# Mutating a minibinder against a Corynebacterium diphosphokinase

## The starting design

The starting design is a 71-residue minibinder that lays one of its strands alongside a strand of its target, 2-amino-4-hydroxy-6-hydroxymethyldihydropteridine diphosphokinase from Corynebacterium.

Target sequence: MRAVLSIGSNMAESKQLLYTVFDEFAKETIAHSSIHLTAPWGVTDQADFLNAVLIVEVAEGPYALLRRCQKLEQNAHRVRERRWGPRTLDVDIVQIEGVTSNDPVLLLPHPWAHQRAFVLAPWLEADPTAKLGQESVEKLLNDVIKEA

Starting binder sequence: SDWSFAIIKDKKGNLFGAMLFKGKIISIVLLDDGEESMDAPYEVVKKLPNKNEFRKEVKKQRKIIAEYKKQ

Backbone model:
Amino acid sequence: MRAVLSIGSNMAESKQLLYTVFDEFAKETIAHSSIHLTAPWGVTDQADFLNAVLIVEVAEGPYALLRRCQKLEQNAHRVRERRWGPRTLDVDIVQIEGVTSNDPVLLLPHPWAHQRAFVLAPWLEADPTAKLGQESVEKLLNDVIKEA
Amino acid sequence: SDWSFAIIKDKKGNLFGAMLFKGKIISIVLLDDGEESMDAPYEVVKKLPNKNEFRKEVKKQRKIIAEYKKQ
């Protein structure tokens, strides 16, 4: 199944942690963005974060992919700081082609990606024709920018 | 209202990609492991006509920087 992953890390530890995700999915990655620092548009708590997007083709199902993403986050948390510290790596599933989910632990498409420039900008770099569901990523990014 | 794409540089000469809207930087695209800030003054080095040419140029610049660092 084809999935879009959005990844982010705080700037203090950012690039090394993002590389762990690129390495994990290296054999399955169809395309990926560069690492971005994105201006705060719309809903923003990401001023200190670096972000990237991966487009992957994986053989497992949605919940197995979710567990794989959660393991990367847990490993980053355990290695880099105390167990109760702020999260240093986020690995989110933005969408899985042909899959919708209202499961609270795995909402597909991701409910907030459509208004997050830090998701949409790197995704547009990775795939100039990208769509979130049926909506153009370029159009969604334009809408976010215009509302600011 | 228009998107534009560029290679930019900081005062130290470090290169980045930039995605701009109405002349304002929306996203700084990292070409290596260097330091960056949204508030830093940047100079436009090369304008690119569309997102496809921008993507190609970013890949090219990343290769050049990687080769330089091997020396």

Every structure here, and every verdict on whether a mutation strengthens, weakens or maintains binding, is computed rather than measured.

The binder's third strand and the following loop pair with the target through backbone hydrogen bonds: binder Ile26, Ile28 and Leu30 meet target Ala39, Leu37 and Ile35, respectively. Further along, that loop reaches target Lys15 and Tyr19. Binder Trp3 and Phe21 rest against the target helix carrying Ile145, while Lys51 and Arg55, on the binder's first helix, meet the target around Leu124 to Pro128.

Each trial mutates the parent sequence, meaning the best design so far, and is compared with it.

## Trial 1: R55Y

R55Y is expected to weaken binding. In the binder's helix, Arg55 donates hydrogen bonds to the backbone of target Glu125 and Ala126, whereas tyrosine only rests against Glu125. Other contacts go too, including the hydrogen bond from binder Ser27 to target Thr38. Arginine's long, flexible side chain probably suits these backbone carbonyls better than a stiff ring does. Arg55 stays.

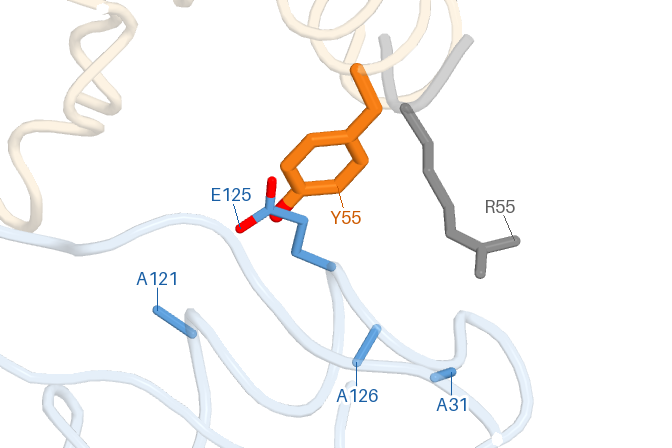
R55Y near target Ala121, Glu125 and Ala126, with the old side chain in gray, the new one in orange and target residues in blue. Only one of the repeated predictions is pictured each time, with dashes for its possible hydrogen bonds; the discussion ignores those that don't recur across predictions.

## Trial 2: S27Y

Should S27Y be adopted, the target is predicted to be held far more weakly. Binder Ser27 sits in the pairing strand and hydrogen-bonds to target His36 and Thr38. The tyrosine variant cannot be placed reliably on the target, so the reason must be inferred: a large ring probably does not fit where serine's small hydroxyl does. Ser27 is kept.

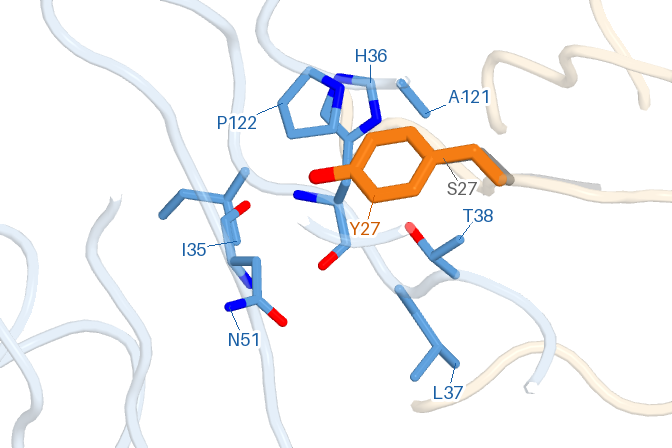
S27Y laid onto the parent's pose, beside target His36, Leu37 and Thr38.

## Trial 3: I26R

Let's talk about I26R. It hurts predicted binding. Besides its backbone pairing, binder Ile26 lies against target Trp41 and Ile145. Arginine brings a charge to these nonpolar neighbours, which may be why no dependable bound arrangement emerges. The mutation is dropped.

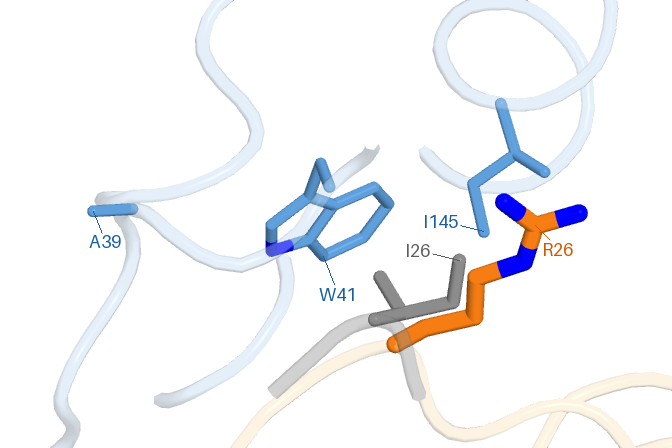
I26R with target Ala39, Trp41 and Ile145.

## Trial 4: V29Q

Against the parent sequence, the V29Q variant loses heavily on computed affinity. Binder Val29, also in the pairing strand, touches target His36; with glutamine, the binder's position becomes uncertain. Valine branches at its beta carbon and favors strand geometry, so a flexible polar replacement may sacrifice both shape and packing. Val29 remains.

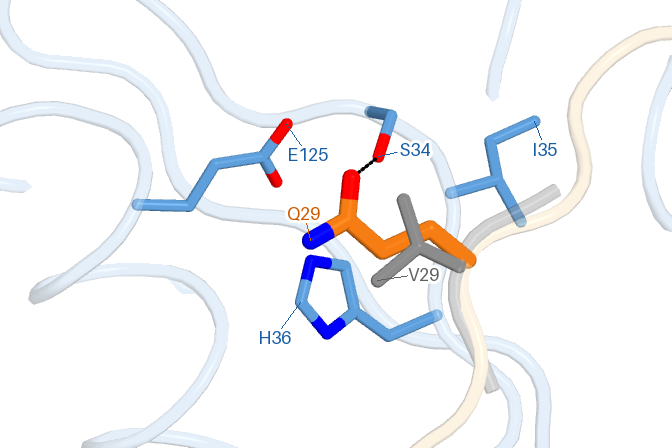
V29Q with target Ser34, Ile35 and His36.

## Trial 5: I26D

With I26D in place, the modelled binder falls far short of the parent sequence. No convincing complex forms to compare with isoleucine's contacts on target Trp41 and Ile145. Aspartate is costly to strip of water and is a poor strand former, and either could matter. Charges of both signs have now fared badly at binder position 26, which keeps its isoleucine.

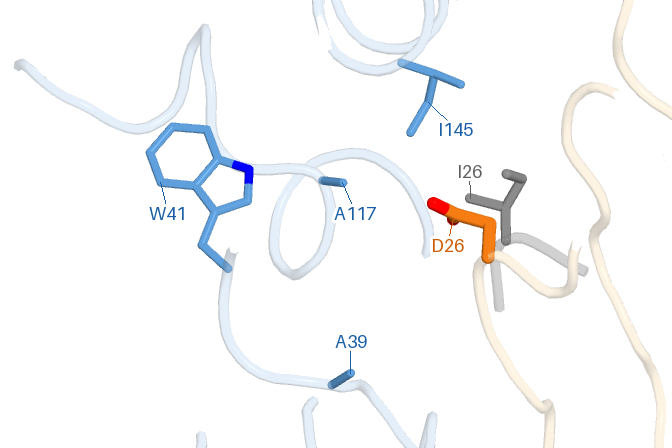
I26D with target Ala39, Trp41 and Ile145.

## Trial 6: L30Y

L30Y is expected to improve binding greatly. Binder Leu30, just past the pairing strand, covers target Ile35 and Leu50. Tyrosine preserves these contacts and the backbone bond to Ile35, and also reaches target Lys15. Elsewhere, binder Ile25 and Ile28 settle against target Trp41.

An aromatic ring can lie along the hydrocarbon part of a lysine, so broader coverage here, perhaps with a better-seated strand, plausibly explains the gain. L30Y enters the parent sequence.

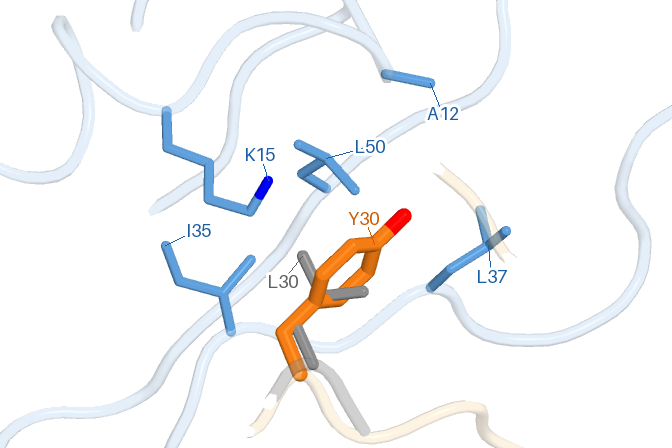
L30Y with target Lys15, Ile35 and Leu50.

## Trial 7: D33S

Should D33S be adopted, the predicted hold on the target will be much weaker. In the parent's loop, Asp33 makes a backbone hydrogen bond to target Lys15, and both touches and hydrogen-bonds to target Tyr19. The serine variant has no well-defined placement. Serine may be too short for Tyr19, and it gives up a negative charge near the lysine. Asp33 stays.

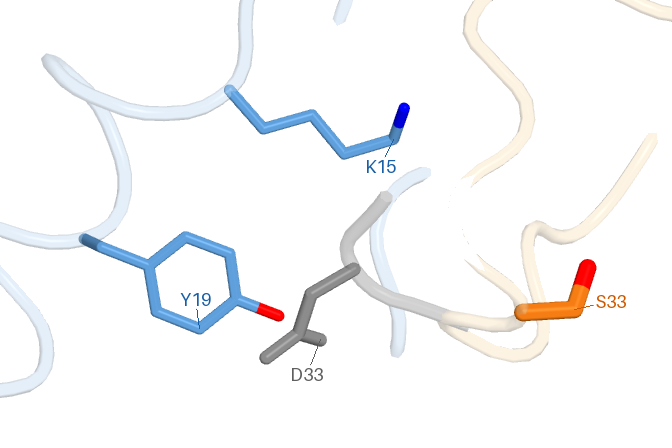
D33S laid onto the parent's pose, beside target Lys15 and Tyr19.

## Trial 8: I26L

Consider I26L. It badly hurts predicted binding. Leucine retains the backbone bond to target Ala39 and the contact with Ile145, and adds target Thr38, Trp41 and Leu141. However, binder Ile25 and Ile28 both come off Trp41.

Moving the side chain's branch point may unsettle the strand. A residue can gain contacts while the design as a whole gets worse, so inspect its neighbours too. Ile26 is retained.

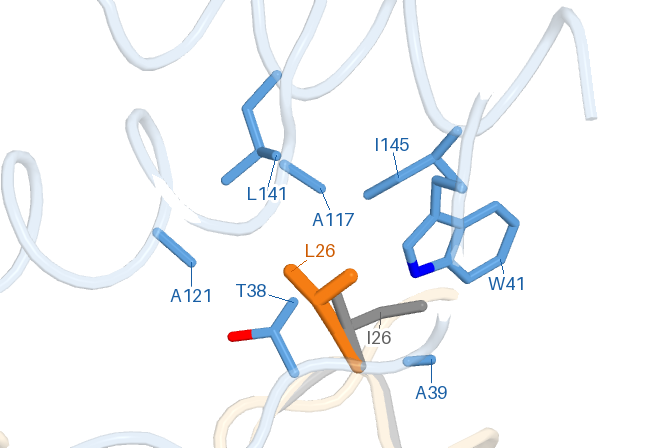
I26L with target Thr38, Trp41, Leu141 and Ile145.

## Trial 9: I28F

Against the parent sequence, the I28F variant loses by a wide margin on predicted affinity. The strand's backbone bond to target Leu37 survives, but the side chain leaves target Trp41 for Leu37. Binder Ile25 also loses Trp41, which now meets binder Lys24 and Ile26. As with I26L, rearranged packing around this tryptophan is a possible cause. Ile28 stays.

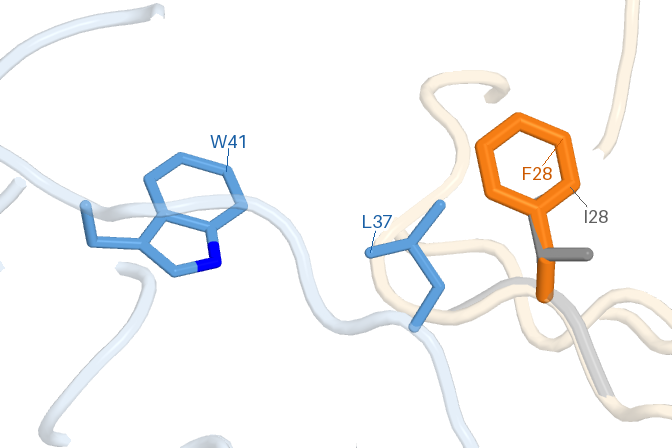
I28F with target Leu37 and Trp41.

## Trial 10: S27P

With S27P in place, the binder is predicted to underperform the parent sequence severely. Proline has no hydroxyl for target His36 and Thr38, and the variant finds no trustworthy binding position. Proline also lacks a backbone NH and restricts the chain's angles, which probably distorts the pairing strand. The mutation is discarded.

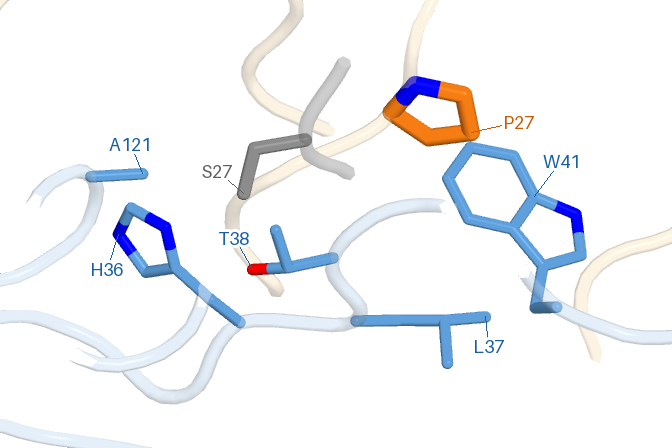
S27P laid onto the parent's pose, beside target His36, Leu37 and Thr38.

## Trial 11: V29I

V29I is expected to leave binding about as it is. Isoleucine keeps valine's contact with target His36 and extends to Ser34, while binder Trp3 picks up target Glu138. Set beside V29Q, this suggests that a nonpolar, beta-branched residue suits the position and that an extra carbon adds little. The parent sequence keeps valine.

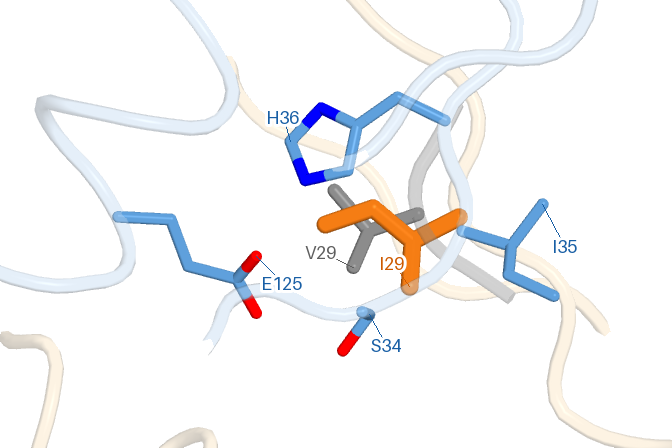
V29I with target Ser34, Ile35 and His36.

## Trial 12: S27R

Should S27R be adopted, the target is expected to be held far more loosely. Arginine can donate hydrogen bonds, but it is much longer than the serine that reaches target His36 and Thr38, and the resulting complex is too uncertain to interpret. Together, the tyrosine, proline and arginine variants suggest a cramped site that needs a regular strand backbone. Ser27 remains.

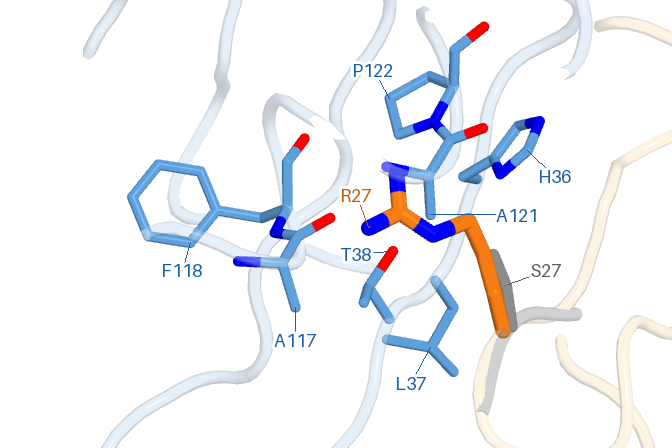
S27R laid onto the parent's pose, among target His36, Thr38, Phe118 and Ala121.

## Trial 13: R62Q

Let's turn to R62Q. It helps predicted binding. Arg62, in the binder's first helix, only grazes target Tyr19 and Ser34, whereas glutamine hydrogen-bonds to Ser34. The binder's loop also adjusts: Gly34 takes over from Glu35 in making a backbone hydrogen bond to target Lys15, and Glu35 meets target Ser14.

The shorter, neutral amide seems better placed for the Ser34 contact, though the loop shift may contribute. R62Q is carried forward with L30Y.

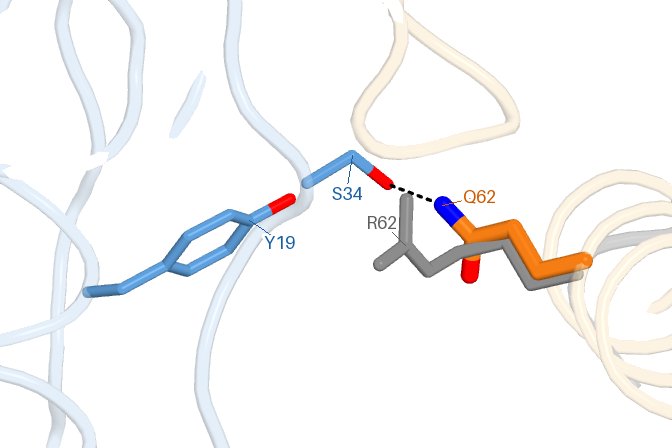
R62Q with target Tyr19 and Ser34.

## Trial 14: K51I

Against the parent sequence, the K51I variant wins on computed affinity. Binder Lys51, on the same helix, leans on target Leu124 and Pro128 and forms a salt bridge with Glu138. Isoleucine gives up the bridge but keeps the packing, and binder Arg55 gains contact with target Glu125.

Salt bridges near solvent often contribute little, since water competes for both charges. A fully nonpolar residue probably serves this leucine and proline patch better. K51I joins the parent sequence.

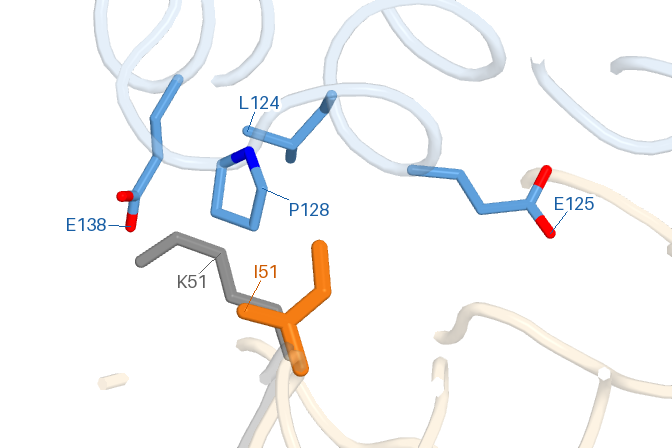
K51I with target Leu124, Pro128 and Glu138.

## Trial 15: D32E

With D32E in place, the modelled binder roughly matches the parent sequence. Either acid at this loop position only brushes target Lys15 and Tyr19. Neighbouring binder Asp33 gains a hydrogen bond to Tyr19 that the current parent lacks, without clear benefit. A tie is reasonable for a peripheral mutation that preserves charge, and Asp32 stays.

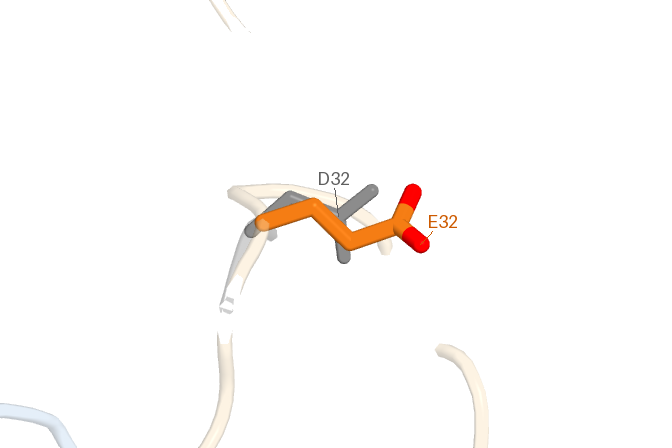
D32E, with no target residue near enough to be drawn.

## Trial 16: Y30W

Y30W is expected to leave binding essentially unchanged. Binder Tyr30 now touches target Lys15, Ile35, His36 and Leu50. Tryptophan trades His36 for target Met11 and Leu37, keeping the rest and the backbone bond to Ile35. Both aromatic residues appear to cover this surface adequately, with no advantage to the larger. Tyr30 is kept.

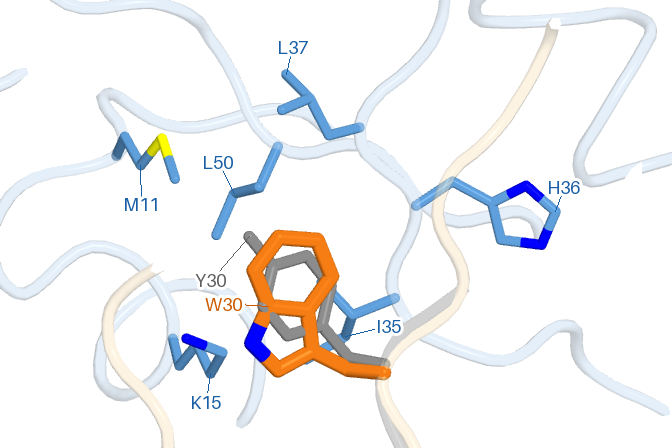
Y30W with target Met11, Lys15, Ile35, Leu37 and Leu50.

## Trial 17: E36F

Should E36F be adopted, the target is predicted to be held about equally tightly. Glu36, in the binder's loop, rests on target Met11, while phenylalanine merely skims target Leu37. Binder Tyr30 and Met38 gain contact with Leu37, binder Ile26 replaces Ile28 on target Trp41, and binder Asp33 leaves target Tyr19. These shifts may offset one another. Glu36 stays.

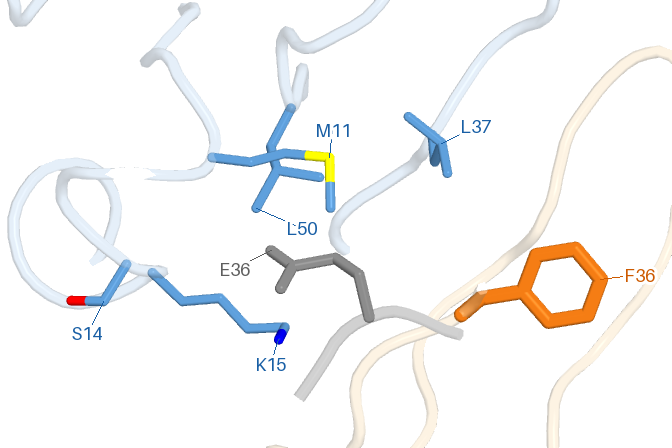
E36F with target Met11, Lys15 and Leu37.

## Trial 18: E36P

Now take E36P. It makes little difference to predicted binding. Proline touches target Leu37 in place of Met11, and binder Met38 settles along target Leu37, Thr38 and Ala39. In exchange, binder Ile28, Asp33 and Gly34 lose contacts with target Trp41, Tyr19 and Lys15, respectively. Such different residues tying at position 36 suggests that it contributes little. The parent sequence is unchanged.

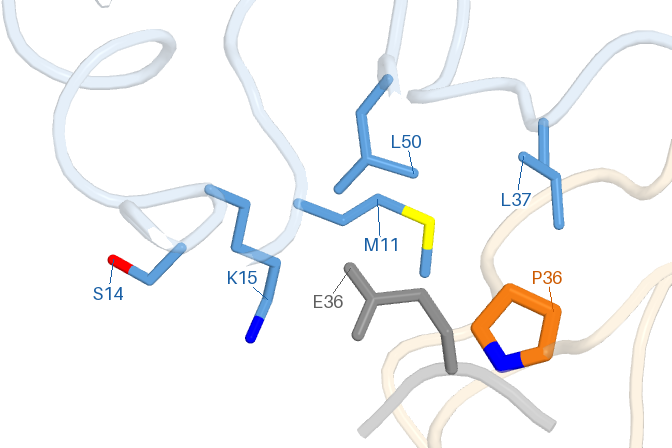
E36P with target Met11, Lys15 and Leu37.

## Trial 19: R55Y

Against the present parent sequence, the R55Y variant loses heavily on predicted affinity. Binder Arg55 now lies against target Glu125 and Pro128 as well as bonding to the backbone of Glu125 and Ala126. Tyrosine instead bonds to the backbone of target Ala121 and touches Leu124 and Glu125.

These contacts apparently cannot replace arginine's. The penalty exceeds that in trial 1, perhaps because arginine has more packing to lose in this background. Arg55 is retained.

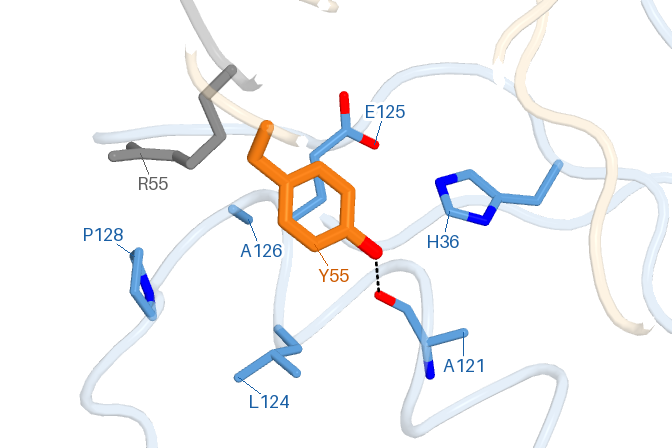
R55Y with target Ala121, Leu124, Glu125, Ala126 and Pro128.

## The final design: L30Y, K51I and R62Q

The best design overall carries L30Y, K51I and R62Q. It is predicted to bind far better than the starting design, and its interface is modelled with confidence.

Final binder sequence: SDWSFAIIKDKKGNLFGAMLFKGKIISIVYLDDGEESMDAPYEVVKKLPNINEFRKEVKKQQKIIAEYKKQ

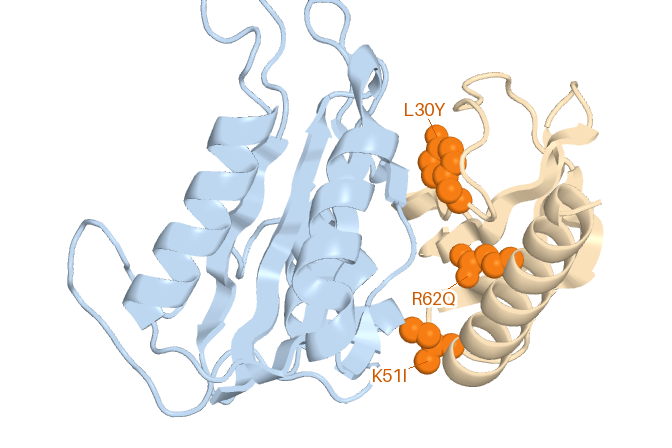
The whole final complex, with the target in pale blue, the binder in pale orange and the side chains changed by L30Y, K51I and R62Q as orange spheres.

## What this target wants from a binder

The predictions favor a binder strand that pairs with the target backbone from Ile35 to Ala39 and carries closely fitted side chains. That means isoleucine at binder positions 26 and 28, near target Ile145 and Trp41, a small serine at 27 for target His36 and Thr38, and valine or isoleucine at 29. At binder position 30, they favor tyrosine or tryptophan spanning target Lys15, Ile35 and Leu50.

On the binder's helix, the preferred residues are nonpolar Ile51 against target Leu124 and Pro128, Arg55 for the backbone of target Glu125 and Ala126, and Gln62 to hydrogen-bond with target Ser34. In the binder's loop, aspartate is strongly preferred to serine at 33, while 32 and 36 tolerate the replacements tried. Binder Trp3 and Phe21 cover target Ile145, but their alternatives are untested.

The predictions argue against tyrosine at binder position 55 and, above all, against disturbing the pairing strand: avoid a charge or even leucine at 26, bulk or proline at 27, phenylalanine at 28 and glutamine at 29.